# A nanobody against a bacterial PAP2 family phosphatase

The nanobody covers a mostly helical, largely hydrophobic surface of its target, a bacterial PAP2 family phosphatase. Aromatic and aliphatic side chains fill much of this patch, alongside serines and a few charged residues.

Target sequence: MICLGMMVKNADAKSVVETSGDISQLIIPLSVYASTFIFDDDEGKTEFYESFFLNLGVTYGLKLSVDKTRPDGGSQSFPSGHTSVSFQGATFMYLRYGWKPAIPFYLGAAYVGWSRVDSKRHDTTDVLAGAAIGIASSYLFTKPFKGVTVTPLIKDDAIGLNFSVKW

Starting nanobody: QVQLQESGGGLVEAGGSLRLSCLGSGLTSSFFIYGWFRQAPGKEREFVASIIVFADFTNYADSVKGRFTISRDNAKNTVYLQMSSLKPEDTAVYYCAGVTFGGNLVWGQGTQVTVSS

A model of the two together, with the target as the first chain:
């Protein structure tokens, strides 16, 4: 029997950190998109789809155009794809459904970004650029879910109203 | 492996009430959103209600607003659908669904609700 843990100890193949980052960057968009189905949020499905694929297009267009060398010697370092999809998902959750449900996804996205630097797959610049692209992509297409007042705290000082429309 | 199991279905007269339960098992703390769906014979499955665990944020189909209430008991890892003012049109198999932070979309087996006139 060959287990991943034993091979990782001896060969420095994928570390636990790199593998968990790889899994997390798939889990975040899957969980976020699945939320739109459970909430019967047809507009949200479209907004997520558009922002997700815009993010991929921009991220991979830059990877091919810039073709930066990775810390581990590989190619297409800038910007980080793991980080961009993770932050796109977390930001969609924030913009569509509010800050509280977004907290775990932002923590996951930050972990994904860190896992790329720790694994020598990207440097900090790649990760920060990926995060920015993911965040911007979601802002371009995502509106608050109907009946939910989700505004930046500084923009809508009506937070003194302390009402939430739950629908 | 995580699982959802519905209970509380049955036969009820029009105007009556019934409470459905959805019990999560396995790593149930990993569910962050739950929903109820229903499927009447010859019809497509339709959304009924949903709840986001961490935000106490709920959504309801227009056809059930004011009559159905979704709620959650954190201590028991259970989601409820309280149905009142039931109509024959509410007759369906009711399914619980949930999404985990692990990216899994999980469905229950369904429970039959029959509303007689």
């Amino acid at each position: 029997m060959i287990c991943l843990g034993m091979m990782v100890k001896n060969a420095d193949a994928k570390s636990v950190v790199e593998t968990s980052g790889d899994i997390s960057q798939l889990i975040i968009p899957l969980s976020v998109y699945a939320s739109t189905f459970i909430f019967d949020d047809d507009e949200g499905k479209t907004e997520f789809y558009e922002s997700f694929f815009l993010n991929l297009g921009v991220t991979y267009g830059l990877k091919l155009s810039v073709d930066k060398t990775r810390p581990d010697g590989g190619s297409q370092s800038f910007p980080s794809g793991h980080t961009s999809v993770s932050f796109q998902g977390a930001t969609f959750m924030y913009l569509r459904y509010g800050w509280k449900p977004a907290i775990p996804f932002y923590l996951g996205a930050a972990y994904v970004g860190w896992s790329r630097v720790d694994s020598k797959r990207h440097d900090t610049t790649d990760v920060l650029a990926g995060a920015a692209i993911g965040i911007a992509s979601s802002y371009l297409f995502t509106k608050p879910f109907k009946g939910v007042t989700v505004t930046p705290l500084i923009k809508d000082d009506a937070i003194g109203l302390n009402f939430s429309v739950k629908w | 492996q995580v699982q959802l199991q519905e209970s509380g279905g049955g036969l009820v007269e029009a105007g009556g009430s019934l409470r459905l339960s959805c019990l999560g098992s396995g790593l149930t703390s990993s569910f962050f959103i739950y929903g109820w769906f229903r499927q009447a014979p010859g019809k497509e499955r339709e959304f009924v209600a949903s709840i986001i665990v961490f935000a106490d944020f709920t959504n309801y189909a227009d056809s059930v607003k004011g009559r159905f209430t979704i709620s959650r008991d954190n201590a028991k890892n259970t989601v409820y659908l309280q149905m009142s003012s039931l109509k024959p049109e509410d007759t369906a198999v009711y399914y619980c669904a949930g999404v985990t932070f692990g990216g899994n979309l999980v469905w229950g087996q369904g429970t039959q609700v029959t509303v007689s006139s």

Residues are numbered sequentially along each chain, without an antibody numbering scheme. All structures and outcomes here are computed rather than measured, so real binding may differ.

At the start, the nanobody's CDR1 and CDR3 lie against the target helix carrying S31, S35 and I38, and both reach target F105. CDR2 gathers around target F39 and extends to Y97, P101 and F145. Framework residues F37 and F47 meet target I38 and D40, respectively. Each mutant is made from the best design so far and compared with it.

## The loops around the S31 to F39 helix

Together, G102M and L105W in CDR3 are predicted to diminish binding. Originally, G102 grazes target I27 and S31, while L105 rests on I38. The mutant cannot be placed reliably, so its contacts are unknown. Both side chains grow, which suggests crowding, but either could be responsible.

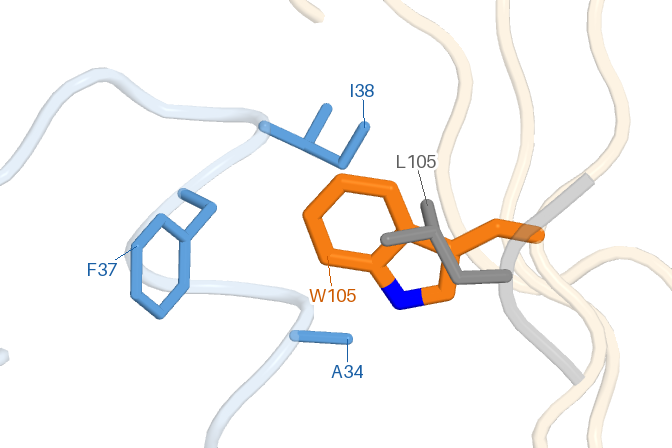
L105W is shown near target A34, F37 and I38, with the old side chain gray, the new one orange and target residues blue. These views use one predicted model apiece and draw its polar contacts as dashes; the text counts only contacts that most of the models share.

F32K in CDR1 is predicted to diminish binding. The phenylalanine lies against target S31, M93 and F105, whereas the lysine mutant has no dependable pose. Methionine and phenylalanine are good partners for an aromatic ring and probably offer little compensation for burying a charge.

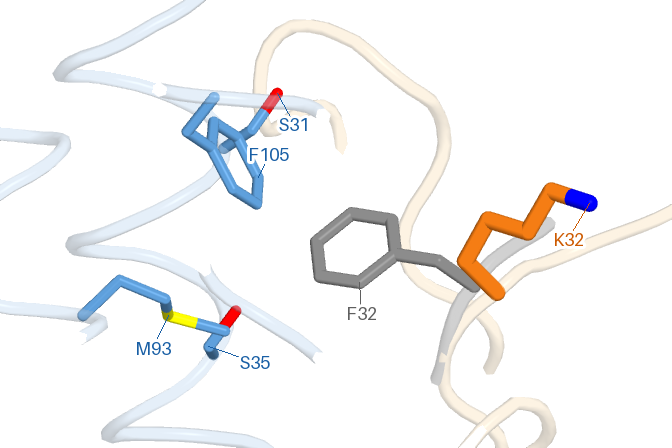
F32K is overlaid on the earlier pose beside target S31, S35, M93 and F105.

In CDR2, S50Y is predicted to diminish binding. The small serine sits against target F39, and with tyrosine the nanobody's position becomes uncertain. Although two aromatic rings can pack well, there may be no room for a second one here.

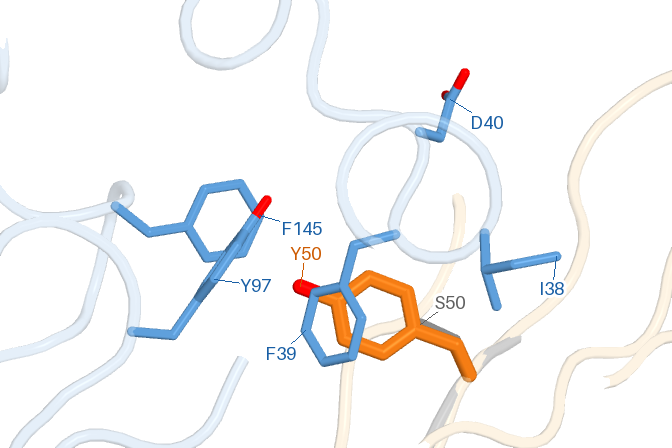
S50Y is laid onto the earlier pose near target I38, F39, D40, Y97 and F145.

The substitution T58P is predicted to diminish binding. T58 only brushes target F39, so its contacts hardly explain why the mutant lacks a convincing pose. Proline restricts the backbone and removes an amide hydrogen, which may disturb this part of CDR2.

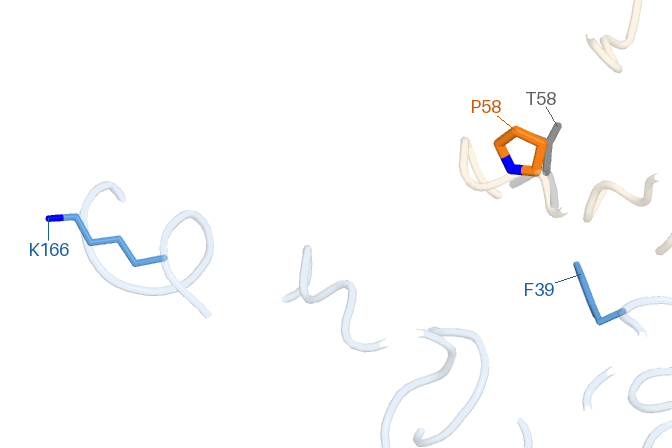
T58P appears with target F39 and K166.

Diminished binding is also predicted for G103L in CDR3. The glycine backbone forms a hydrogen bond to target S31, but no trustworthy arrangement emerges with leucine. Having no side chain may be what lets the loop approach the helix so closely.

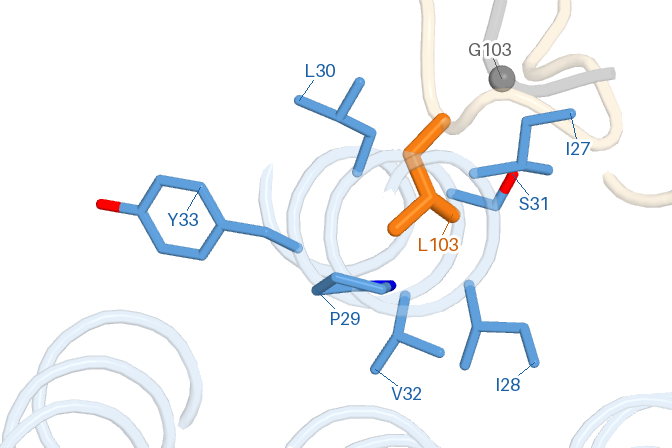
G103L is superimposed on the earlier pose alongside target residues I27 through Y33.

N59M in CDR2 is predicted to diminish binding. The asparagine hydrogen-bonds to the backbone of target F39 and packs against F39 and F145; the mutant's placement is unresolved. Methionine offers a nonpolar surface but lacks the amide, so the polar contact probably matters.

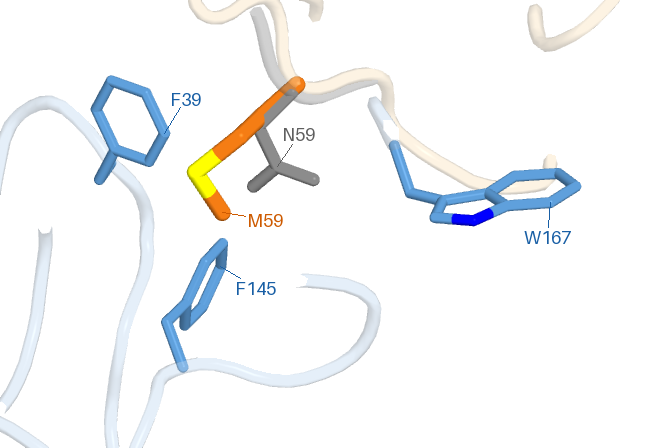
N59M is overlaid on the earlier pose with target F39, F145 and W167.

Combining S50K with T58S is predicted to diminish binding. Both original residues meet target F39, T58 only faintly, and the mutant yields no reliable complex. A long, charged lysine beside that ring is a plausible cause, although the two effects cannot be separated.

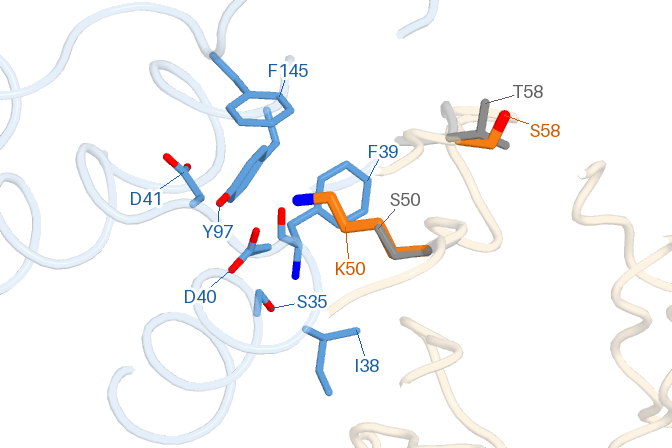
S50K and T58S are laid onto the earlier pose near target I38, F39, D40 and their neighbors.

## CDR2 and the surface around K100 and P101

The mutant carrying F54E and A97L is predicted to diminish binding. F54 has only glancing contact with target K100, as does nanobody A97 with target I38. Glutamate could in principle pair with the lysine, but the mutant's pose is too uncertain to show this, and the contacts leave the loss unexplained.

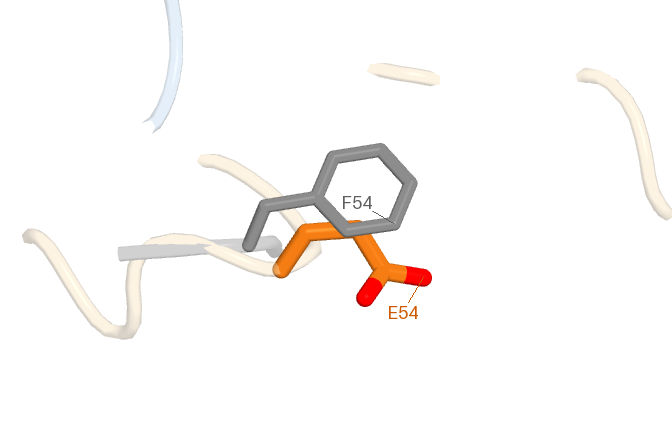
F54E is shown with no target residue close enough to draw.

F54T on its own is predicted to boost binding greatly. Where phenylalanine skims target K100, threonine settles against both K100 and P101. The smaller side chain may let this end of CDR2 sit closer to the helix. F54T is carried forward into the best design so far.

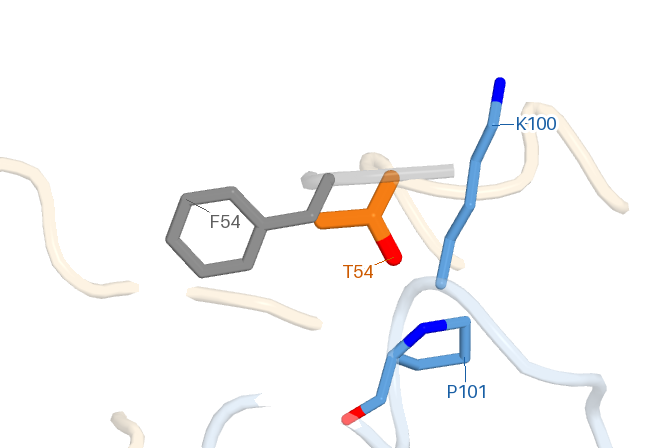
F54T is shown beside target K100 and P101.

On this background, I52K is predicted to diminish binding sharply. Isoleucine nestles among target F39, Y97 and P101, while the lysine mutant cannot be positioned with confidence. These rings form a largely nonpolar site that probably accommodates a charge poorly.

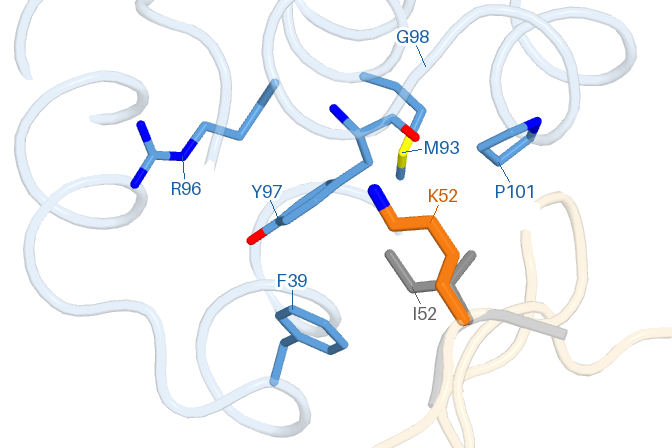
I52K is overlaid on the earlier pose among target residues including F39, Y97 and P101.

## Around I38, F39 and the loop at F145

A large drop in binding is predicted when Y34V is paired with F57Y. Y34 lightly touches target I38, and F57 now lies against target F39, Y97, F145 and K146. The mutant has no clear pose. The added hydroxyl may be hard to bury, or losing the ring at 34 may unsettle CDR1.

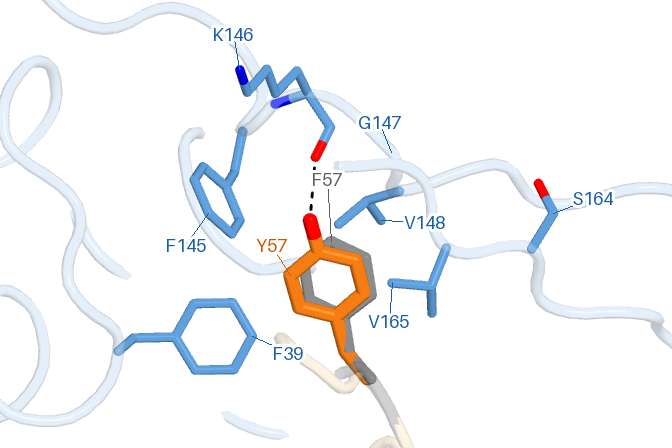
F57Y appears with target residues including F39, F145, K146 and V148.

I33N and G102L together are predicted to boost binding. I33 packs against target S35, I38 and F39; asparagine keeps the I38 contact and hydrogen-bonds to the S35 backbone. L102, like the glycine, only skirts target I27 and S31. Elsewhere, nanobody S50 gains a hydrogen bond to the backbone of target I38, and V99 regains its packing against that residue. The new polar contacts may explain the gain, but neither substitution is tested alone. Both are kept alongside F54T.

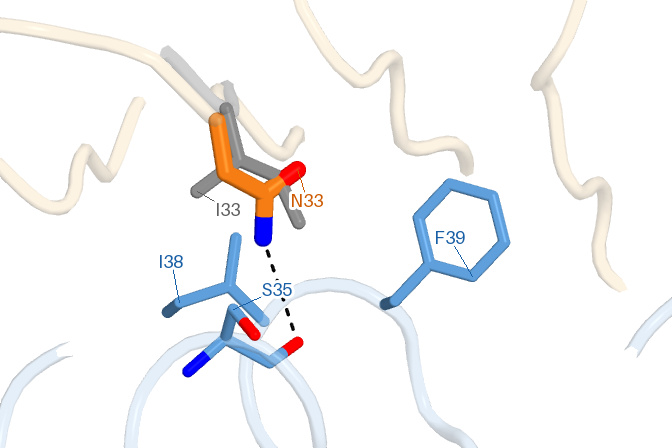
I33N is shown against target S35, I38 and F39.

T58I is predicted to diminish binding. Position 58 now makes a backbone hydrogen bond to target K146, which isoleucine preserves. Nanobody A55 gains contact with target P101, but S50 loses its bond to the I38 backbone. The cost may therefore come from a shift elsewhere in CDR2.

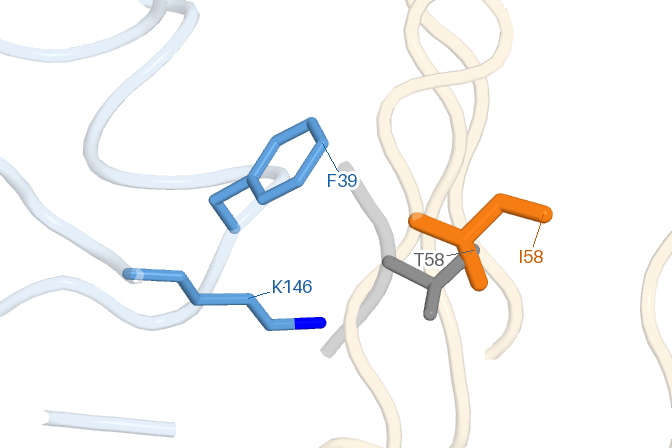
T58I is drawn with target F39 and K146.

With I52R, predicted binding is greatly diminished. The isoleucine's packing against target F39, Y97 and P101 gives way to an uncertain complex. Arginine thus echoes lysine, suggesting that long, charged side chains suit this site poorly.

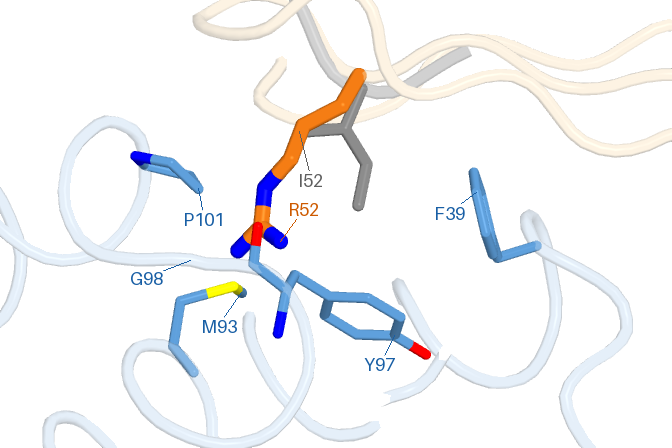
I52R is superimposed on the earlier pose near target F39, M93, Y97 and P101.

F57L is predicted to boost binding. In the best design so far, F57 packs only against target F39 and Y97, whereas leucine also reaches F145 and K146. Nanobody A55 picks up target P101, and N59 adds a hydrogen bond to the D40 backbone, although T58 loses its bond to K146. A branched aliphatic side chain may fit between the target's rings more easily than another flat ring. F57L is carried forward.

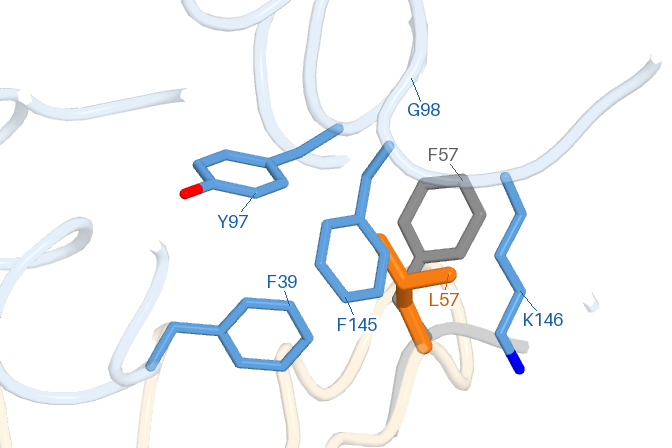
F57L is shown among target F39, Y97, G98, F145 and K146.

## CDR2 and CDR3 across the helical face

S50K combined with T100I is predicted to diminish binding substantially. S50 touches target F39 and hydrogen-bonds to the I38 backbone, while the backbone of T100 bonds to target S31. The mutant's contacts cannot be assigned. Every mutant that enlarges position 50 fares worse, consistent with a tight space, though T100I may contribute here.

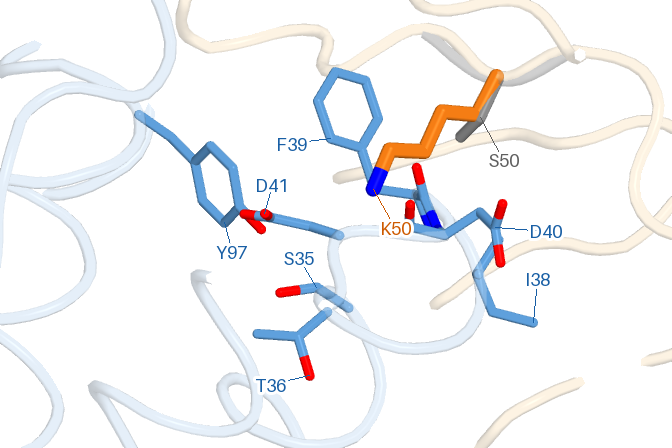
S50K is laid onto the earlier pose beside target residues including S35, I38, F39 and D40.

The pair I52V and L105M is predicted to diminish binding markedly. I52 contacts target F39, Y97 and P101, and L105 contacts I38, but the mutant finds no dependable placement. Both replacements remain hydrophobic, so size and shape probably matter at one or both positions.

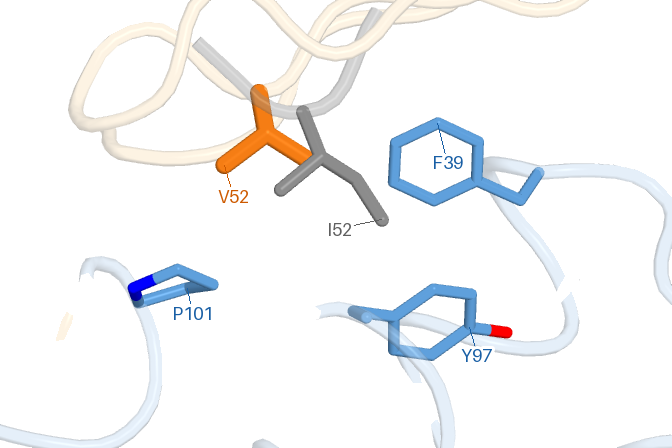
I52V appears beside target F39, Y97 and P101.

F101I in CDR3 leaves predicted binding about the same. Isoleucine rests on target P104 and F105 just as phenylalanine does, suggesting that this contact does not require an aromatic ring. The substitution is not carried forward.

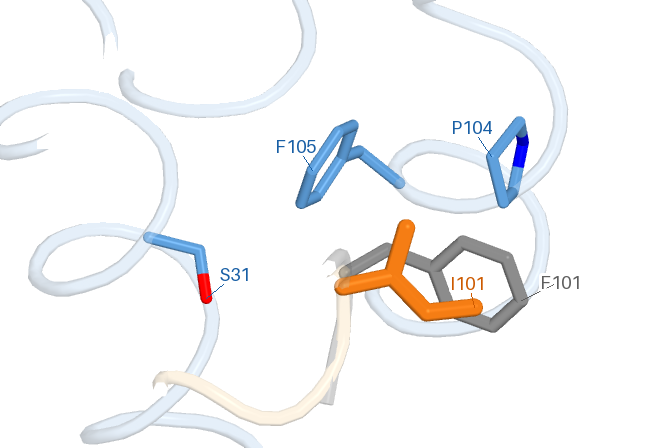
F101I is shown with target S31, P104 and F105.

## The whole interface

The best design overall carries I33N, F54T, F57L and G102L, which together are predicted to boost binding greatly over the starting nanobody.

Final nanobody: QVQLQESGGGLVEAGGSLRLSCLGSGLTSSFFNYGWFRQAPGKEREFVASIIVTADLTNYADSVKGRFTISRDNAKNTVYLQMSSLKPEDTAVYYCAGVTFLGNLVWGQGTQVTVSS

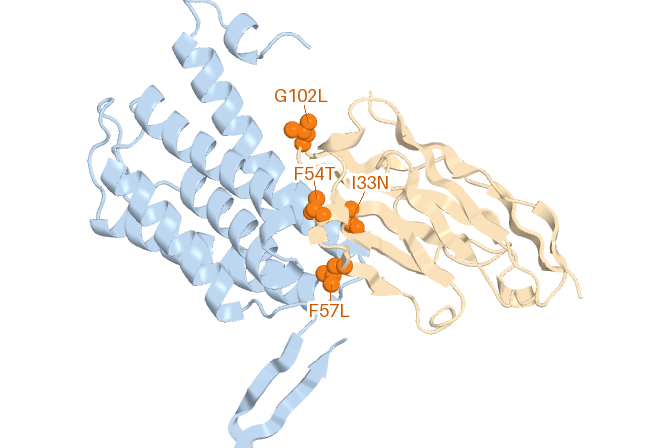
The final complex shows the target in pale blue and the nanobody in pale orange, with the side chains from I33N, F54T, F57L and G102L as orange spheres.

The predictions favor closely fitted nonpolar side chains on this target. Nanobody I52 and L57 cover target F39 and Y97, F32 covers M93 and F105, and F37, V99, L105 and W107 surround target I38. Nanobody position 101 accepts either phenylalanine or isoleucine, while position 54 does better with compact threonine than with phenylalanine.

Around this packing, the favored design keeps small or polar residues that form hydrogen bonds. Nanobody S50 and N59 engage the target backbone from I38 to D40, and the backbones of T100 and G103 engage target S31. N33 is supported only in combination with L102, and in the final model it packs against target S35 and I38 without its earlier hydrogen bond.

The predictions argue against positive charge at nanobody positions 32 and 52, bulk at 50 and 103, proline or isoleucine at 58, and methionine at 59. Even an exchange between hydrophobic residues needs to be judged by how it fits.